The binder covers a patch of loops and neighbouring strands, rich in aromatic side chains, on a bacterial DUF3471 domain-containing protein.

Target sequence: LPTYAGTYDSAYWGPATISATESGLILTIGPARREYPLRHWEGDTFAFDPSGENAPPGSVSSARFADGTLTIDYFDENGLGTFTRGN

Starting binder, a nanobody: QVQLVETGGGLVQAGGSLRLSCVASGGSISDYIVGWFRQAPGKERDFVAGIREDPDNAYYQDSVKGRFTISRDNAKNTVYLQMNSLKPEDTAVYYCKADDFYFNRGGRPYSVWGRGTLVTVSS

The predicted pose of the binder on its target:
């Protein structure tokens, strides 16, 4: 929960922020700082719905925490989807 | 609907220089992250360099750092890759990619690839 909170950086994609709230973890990412609630999946792996209003139902991305990193499947097509705790 | 065309590839001797251009049309790339990738024969497409919307935010694969420089000129809707001190290992087809950060199409960042330009570095 709070252990995952923080700012994780990708030199390619920019910062991703994980916030702990009363309703769970929130991923904030992108220049517009859009927010995506995380649902727990298994262990240190969470899921969120990257889809917007027009996306197909059931669109899901993983978000996996490991040793100061956050890997987001949605951004990982070219191997660039691992964000590292920056501070 | 942004379209990308790479230019500037060719044959060059080791130690030489080339400048690649990624020219966009059909829309502005000023709000996109733009990356250069390369694919040598028989290998996977590998990241080379990237530049975010803010041109001061450039990122390089270790093997090209100090030799290659990525830059953008939004007025010309173009991203450049200046390649200096070229080595035979740099021989590849070079592709540019523009990534839109937002989830506009079915759960993936919107991205566009160019068709590639061949760079051959001879000894």
């Amino acid at each position: 929960l709070p252990t995952y909170a923080g700012t994780y950086d990708s030199a390619y994609w920019g910062p991703a922020t994980i916030s702990a709230t009363e309703s769970g973890l929130i991923l904030t990412i992108g220049p517009a700082r859009r927010e995506y609630p995380l649902r727990h999946w298994e262990g240190d792996t969470f899921a969120f719905d990257p889809s917007g209003e027009n996306a197909p139902p059931g669109s899901v991305s993983s978000a996996r925490f490991a040793d100061g990193t956050l890997t987001i499947d949605y951004f990982d097509e070219n191997g660039l989807g691992t964000f590292t705790r920056g501070n | 609907q942004v379209q990308l065309v790479e230019t500037g590839g060719g044959l060059v001797q080791a130690g030489g220089s080339l400048r690649l251009s990624c020219v966009a049309s059909g829309g502005s790339i000023s709000d996109y992250i733009v990356g250069w990738f390369r694919q040598a024969p028989g290998k996977e497409r590998d990241f080379v360099a990237g530049i975010r919307e803010d041109p001061d935010n450039a990122y390089y694969q270790d093997s090209v750092k100090g030799r290659f420089t990525i830059s953008r000129d939004n007025a010309k809707n173009t991203v450049y890759l200046q390649m200096n001190s070229l080595k035979p290992e740099d021989t590849a087809v070079y592709y540019c990619k523009a990534d839109d950060f937002y989830f506009n199409r079915g759960g993936r960042p919107y991205s566009v690839w160019g068709r590639g330009t061949l760079v051959t570095v001879s000894s």

Numbering runs sequentially along each chain, without an antibody scheme. All structures and outcomes here are computed, and none has been checked by experiment. Each design carries substitutions in the binder and is compared with the parent, the best design so far.

## Design 1: position 109

Problem: Going by the prediction, should Pro109 to Tyr, in CDR3, be avoided?

Solution: Not necessarily; it is predicted to be neutral. Proline rests against the target's Trp13, Tyr74 and Phe75, whereas tyrosine keeps only Tyr74. Those other contacts seem dispensable. The parent stays.

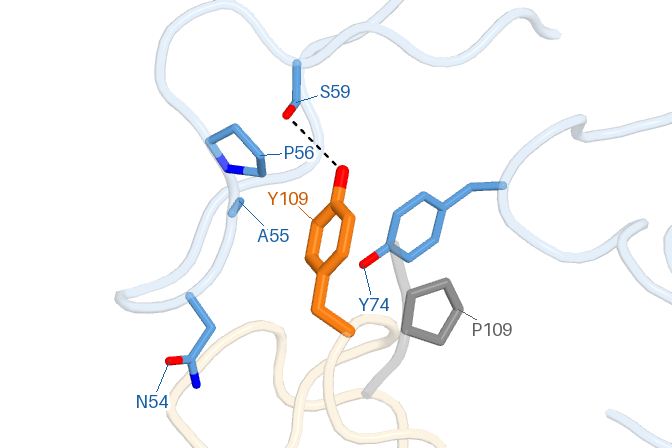
Pro109 to Tyr, with the old binder laid onto the new pose, shows the old side chain in gray, the new in orange and target residues including Pro56 and Tyr74 in blue. Dashes in these pictures mark polar contacts in a single prediction; the text follows the consensus of the predictions, so the two can differ.

## Design 2: position 99

Problem: True or false: Asp99 to Tyr, in CDR3, weakens predicted binding.

Solution: True, and by a wide margin. Aspartate hydrogen-bonds to the target's Tyr12 and lies against Trp13. The variant cannot be placed reliably, but a bulky ring plausibly fails to fit where the small carboxylate does. The parent stays.

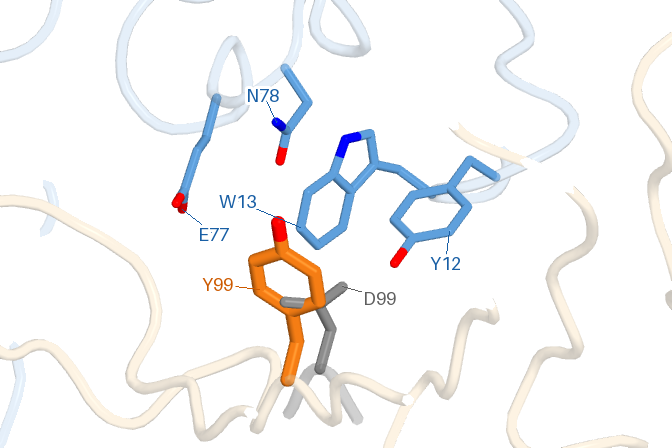
Asp99 to Tyr is shown with target Tyr12, Trp13, Glu77 and Asn78.

## Design 3: positions 52 and 101

Problem: Are Arg52 to Tyr in CDR2 and Phe101 to Tyr in CDR3 together likely to make the binder stickier?

Solution: No, it is predicted to be far less sticky. In the parent, Arg52 hydrogen-bonds to the target backbone at Ser10 and Ala11, while Phe101 nestles among the target's Trp13, Ile29, Gly30, Pro31 and Phe75. The variant's pose is uncertain, and this design alone cannot divide the blame. Neither substitution is kept.

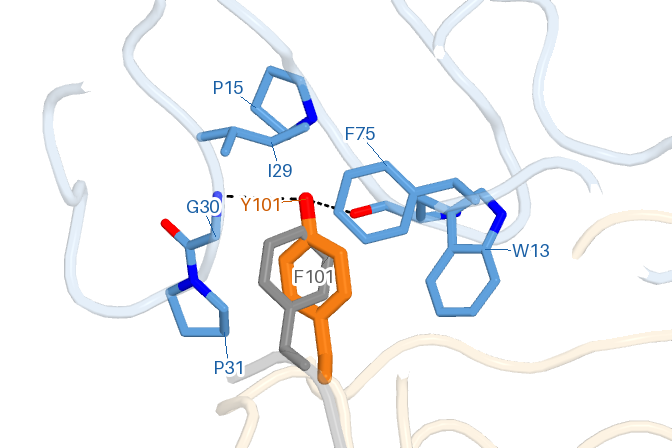
Phe101 to Tyr is shown with target Trp13, Ile29, Pro31 and Phe75.

## Design 4: position 52

Problem: How would Arg52 to Tyr alone change the binder's modelled engagement with the target?

Solution: It weakens modelled engagement. Arginine's backbone hydrogen bonds and its packing against the target's Tyr12 and Gly14 give way to a contact with target Pro31. A rigid ring probably cannot copy that flexible, polar reach. The loss is smaller than in Design 3, suggesting that Phe101 to Tyr adds harm there. The parent stays.

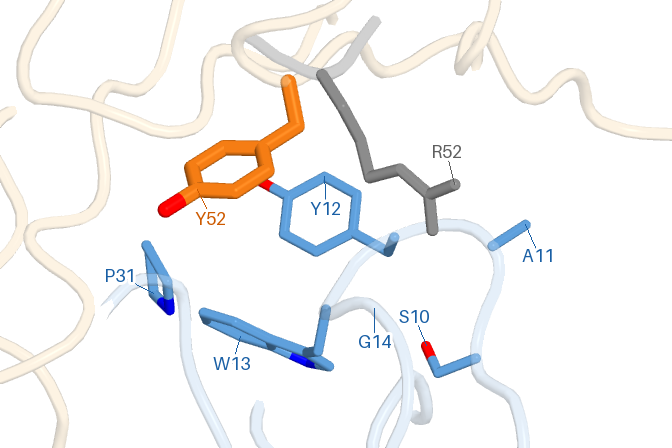
Arg52 to Tyr is shown with target Ser10, Ala11, Tyr12 and Pro31.

## Design 5: position 33

Problem: Is the Ile33 to Ser variant, altered in CDR1, a weaker or stronger predicted partner?

Solution: Weaker, the prediction suggests. Isoleucine leans on the rings of the target's Tyr12 and Trp13. Small, polar serine presumably covers that surface poorly, though the variant has no dependable pose to confirm it. The parent stays.

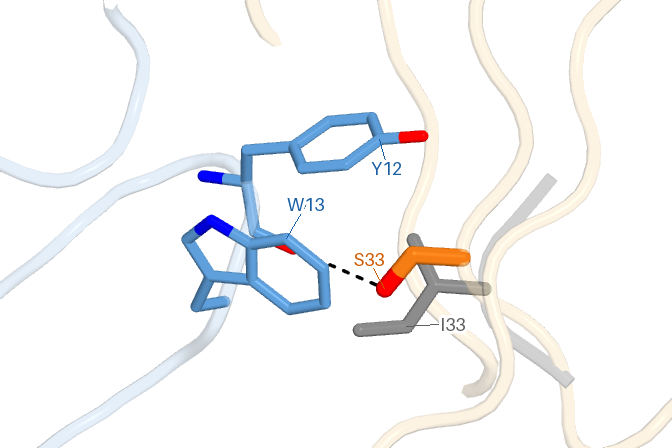
Ile33 to Ser is shown with target Tyr12 and Trp13.

## Design 6: positions 33 and 107

Problem: Going by the prediction, should Ile33 to Gln with Gly107 to Glu, in CDR3, be avoided?

Solution: Yes, predicted binding drops. Gln33 touches the target's Tyr12 and hydrogen-bonds to its backbone, but leaves Trp13. Gly107 grazes the target's Ser59 and Tyr74, whereas Glu107 finds no lasting contact. The binder's Arg52 also loses its bond to target Ser10. Either substitution could be responsible, and neither is kept.

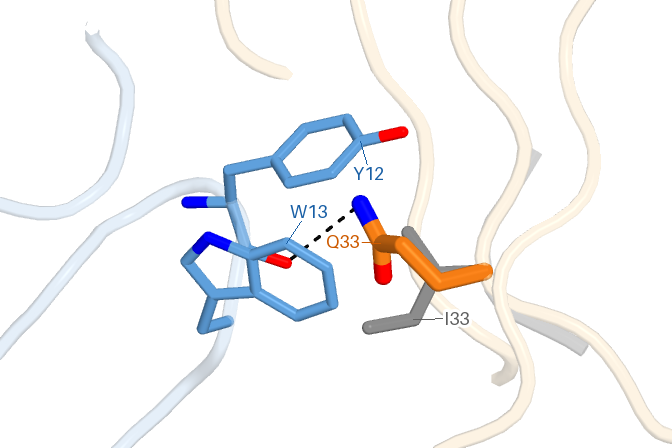
Ile33 to Gln is shown with target Tyr12 and Trp13.

## Design 7: position 102

Problem: True or false: Tyr102 to Glu, in CDR3, weakens predicted binding.

Solution: False; predicted binding strengthens. Tyrosine lies against the target's Pro31, Ala32 and Arg34 and hydrogen-bonds to the Ala32 backbone, while glutamate holds no consistent contact. The contacts therefore do not explain the gain. A negative charge near target Arg34 might help, but no salt bridge appears. This design becomes the parent.

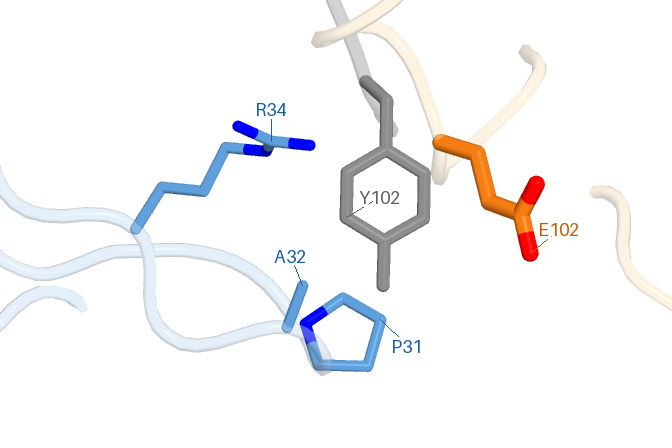
Tyr102 to Glu is shown with target Pro31, Ala32 and Arg34.

## Design 8: position 52

Problem: Is Arg52 to Met likely to make the binder stickier?

Solution: No, it is predicted to be less sticky. In this parent, arginine bonds to the target's Ser10 backbone and presses against Tyr12 and Gly14. Methionine only brushes the stretch from Ala11 to Gly14. Flexibility without arginine's length and charged tip seems insufficient. The parent stays.

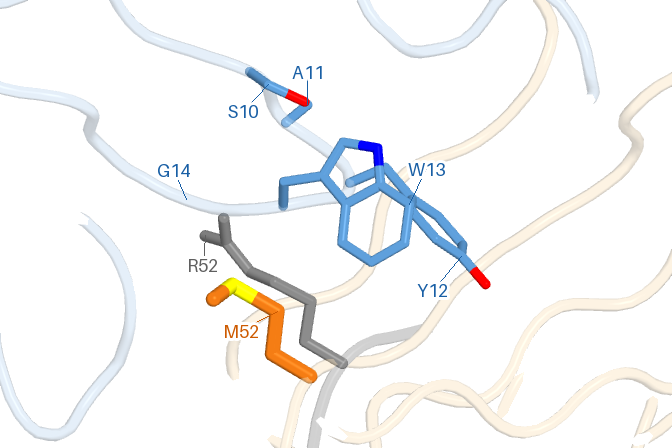
Arg52 to Met is shown with target Ser10 through Gly14.

## Design 9: positions 50 and 106

Problem: How would Gly50 to Arg in CDR2, with Gly106 to Ser in CDR3, change modelled engagement?

Solution: The pair greatly weakens modelled engagement. Gly50 hardly reaches the target's Tyr12; Arg50 lies against it and bonds to the Ala11 backbone. Ser106 skims the target's Glu53 and Asn54, where glycine has no lasting contact.

Elsewhere, binder Phe37 gains target Tyr12, but binder Phe47 loses target Leu80, and binder Arg52 loses target Ser10 and Tyr12. The added arginine may crowd its neighbours, although its effect is not isolated. The parent stays.

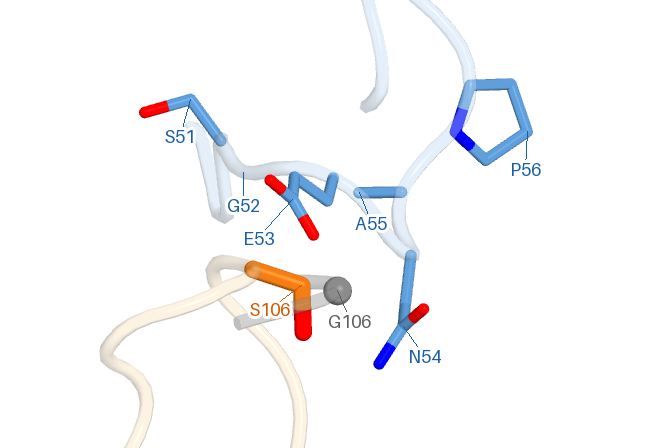
Gly106 to Ser is shown with target Ser51 through Pro56.

## Design 10: positions 33 and 104

Problem: With Ile33 to His and Asn104 to Gln, in CDR3, is the binder a weaker or stronger predicted partner?

Solution: Much weaker, the prediction suggests. In the parent, Ile33 covers the target's Tyr12 and Trp13, while Asn104 just grazes target Arg34 and Gly52. The variant has no trustworthy pose. Another polar replacement at 33 fits the earlier losses, but Gln104 may contribute. Neither is kept.

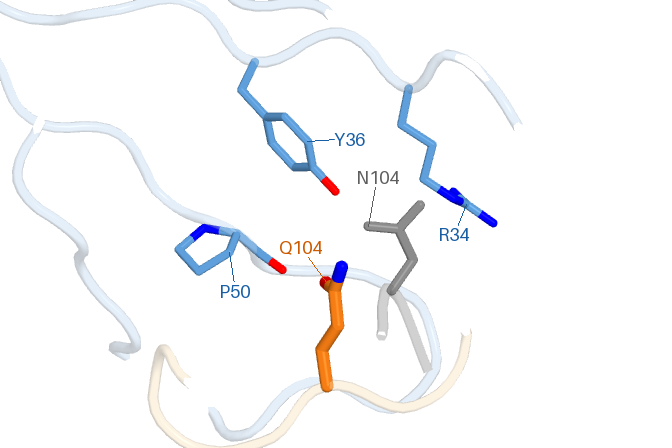
Asn104 to Gln, with the variant laid onto the earlier design's pose, is shown with target Arg34, Tyr36 and Pro50.

## Design 11: position 99

Problem: Going by the prediction, should Asp99 to Pro be avoided?

Solution: Yes, predicted binding drops sharply. Proline cannot reproduce aspartate's hydrogen bond to the target's Tyr12, and it restricts the backbone next to target Trp13. The pose is again uncertain. Since both a large and a compact replacement fare badly, the carboxylate itself probably matters. The parent stays.

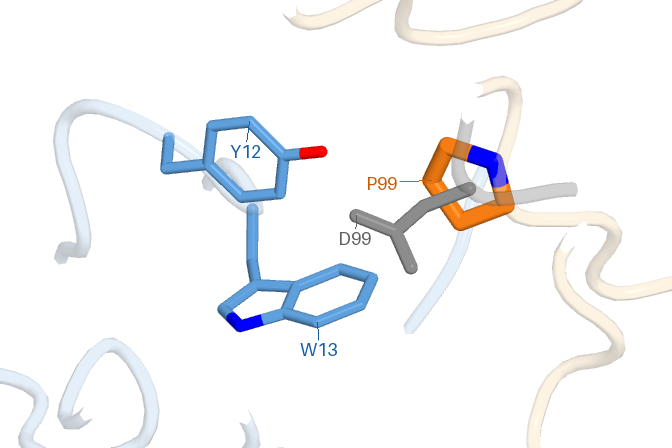
Asp99 to Pro is shown with target Tyr12 and Trp13.

## Design 12: positions 101 and 106

Problem: True or false: Phe101 to Pro with Gly106 to Ser weakens predicted binding.

Solution: False; predicted binding strengthens. Phe101 touches the target's Trp13, Gly30 and Pro31, and proline retains only Pro31. Unlike glycine, Ser106 settles against target Glu53. Binder Glu102 now meets target Gly30 and Ala32, and binder Asp99 adds packing against target Tyr12. Meanwhile, binder Arg108 and Pro109 lose target Tyr74 and Phe75, respectively.

Both substitutions reduce backbone freedom and may favor a better-fitting CDR3 shape, but neither can take the credit alone. This design becomes the parent.

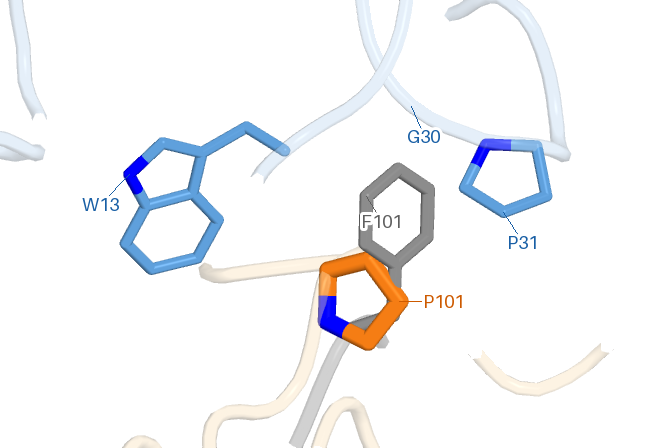
Phe101 to Pro is shown with target Trp13, Gly30 and Pro31.

## Design 13: position 103

Problem: Is Phe103 to Ile, in CDR3, likely to make the binder stickier?

Solution: Yes, it is predicted to be stickier. Both side chains sit among the target's Tyr36, Phe48, Pro50, Tyr74 and Phe75, so the contacts alone do not explain the gain. The smaller, branched isoleucine may fit this hydrophobic pocket more comfortably. This design becomes the parent.

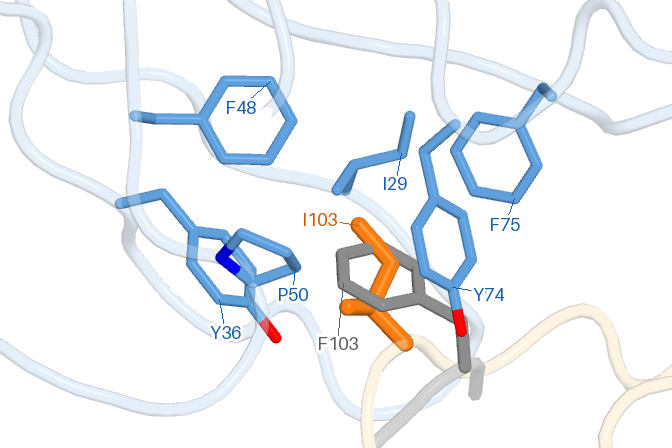
Phe103 to Ile is shown with target Tyr36, Phe48, Pro50, Tyr74 and Phe75.

## Design 14: position 33

Problem: How would Ile33 to Val change modelled engagement?

Solution: It leaves modelled engagement about the same. Valine keeps the target's Tyr12 but loses Trp13, and binder Arg52 gains a bond to the target's Ala11 backbone. Given the polar variants, branched hydrophobic character seems to matter more here than reaching Trp13. The parent stays.

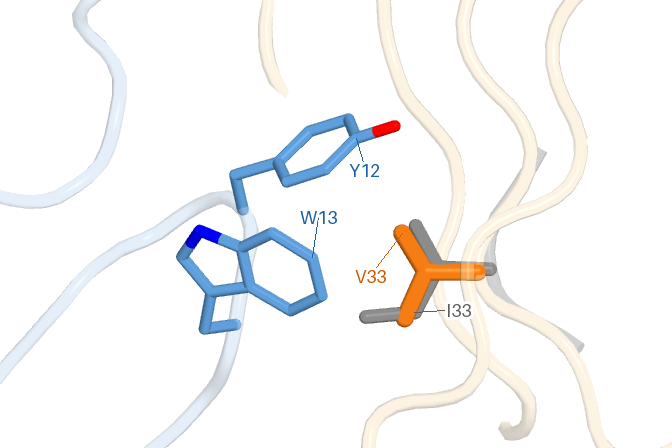
Ile33 to Val is shown with target Tyr12 and Trp13.

## Design 15: position 109

Problem: Is the Pro109 to Leu variant a weaker or stronger predicted partner?

Solution: Apparently neither, by the prediction. Proline has no consistent target contact in this parent, while leucine reaches the target's Trp13 and Tyr74. As with tyrosine, changing the contacts here seems to matter little. The parent stays.

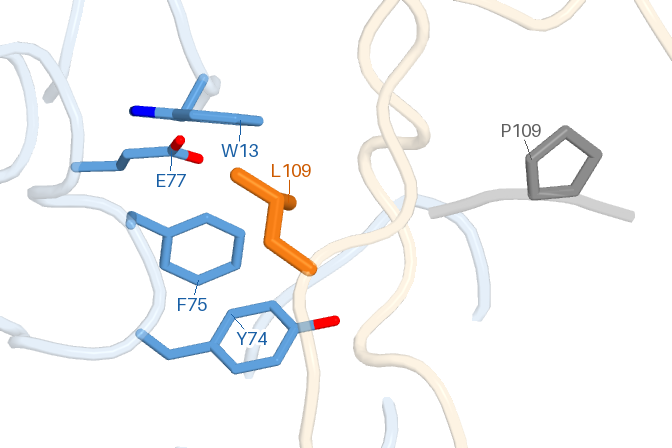
Pro109 to Leu, with the old binder laid onto the new pose, is shown with target Trp13, Tyr74, Phe75 and Glu77.

## Design 16: positions 104 and 108

Problem: Going by the prediction, should Asn104 to Ser with Arg108 to Lys, both in CDR3, be avoided?

Solution: Not necessarily; the pair is predicted to be neutral. Ser104 gives up asparagine's contact with the target's Ser51 but preserves the hydrogen bond from its own backbone to target Tyr74, which needs no particular side chain. Lys108 brushes Tyr74, where arginine has no lasting contact. The parent stays.

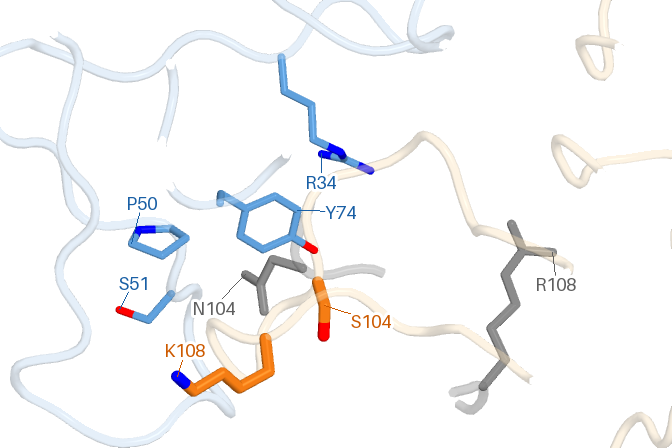
Asn104 to Ser and Arg108 to Lys are shown with target Arg34, Pro50, Ser51 and Tyr74.

## What this target wants

Design 13 is the best overall, carrying Phe101 to Pro, Tyr102 to Glu, Phe103 to Ile and Gly106 to Ser. Its modelled interface is confident, and it is predicted to bind far better than the starting nanobody.

Final binder: QVQLVETGGGLVQAGGSLRLSCVASGGSISDYIVGWFRQAPGKERDFVAGIREDPDNAYYQDSVKGRFTISRDNAKNTVYLQMNSLKPEDTAVYYCKADDPEINRSGRPYSVWGRGTLVTVSS

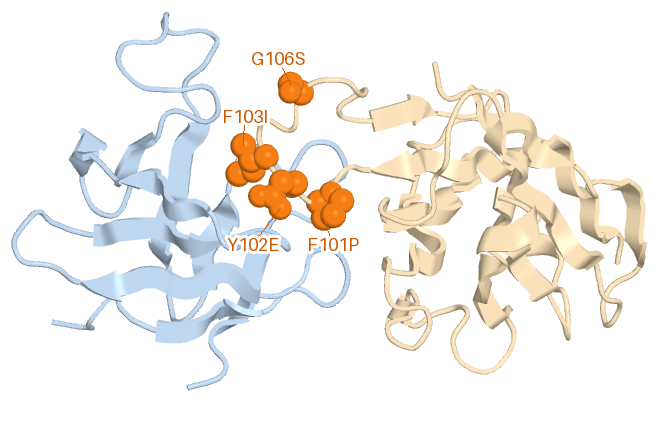
The final complex shows the target in pale blue, the binder in pale orange and the side chains that differ from the start as orange spheres.

Around the target's Tyr12 and Trp13, the predictions favor a binder with hydrogen-bonding aspartate at 99, isoleucine or valine at 33, and arginine at 52. That arginine ends up only packing against Tyr12, so its backbone bonds may not be its whole value.

In CDR3, they favor isoleucine at 103 for the target pocket lined by Tyr36, Phe48, Pro50, Tyr74 and Phe75. They also favor proline at 101, tested together with serine at 106, and glutamate at 102, which finally lies along target Gly30 to Ala32 and bonds to the Ala32 backbone. Position 109 appears tolerant, as do 104 and 108 for the conservative pair tried.

Several untested binder residues complete the modelled interface. Lys97 forms a salt bridge with target Glu77 and a hydrogen bond to Asn78, while Phe37, Phe47, Tyr59 and Trp113 together cover target Ala11, Tyr12, Asn78 and Leu80.

The predictions argue against replacing the binder's Asp99 or Arg52 and against polar side chains at 33. Less certainly, since each is tried only in a pair, they also disfavor arginine at 50 and tyrosine at 101.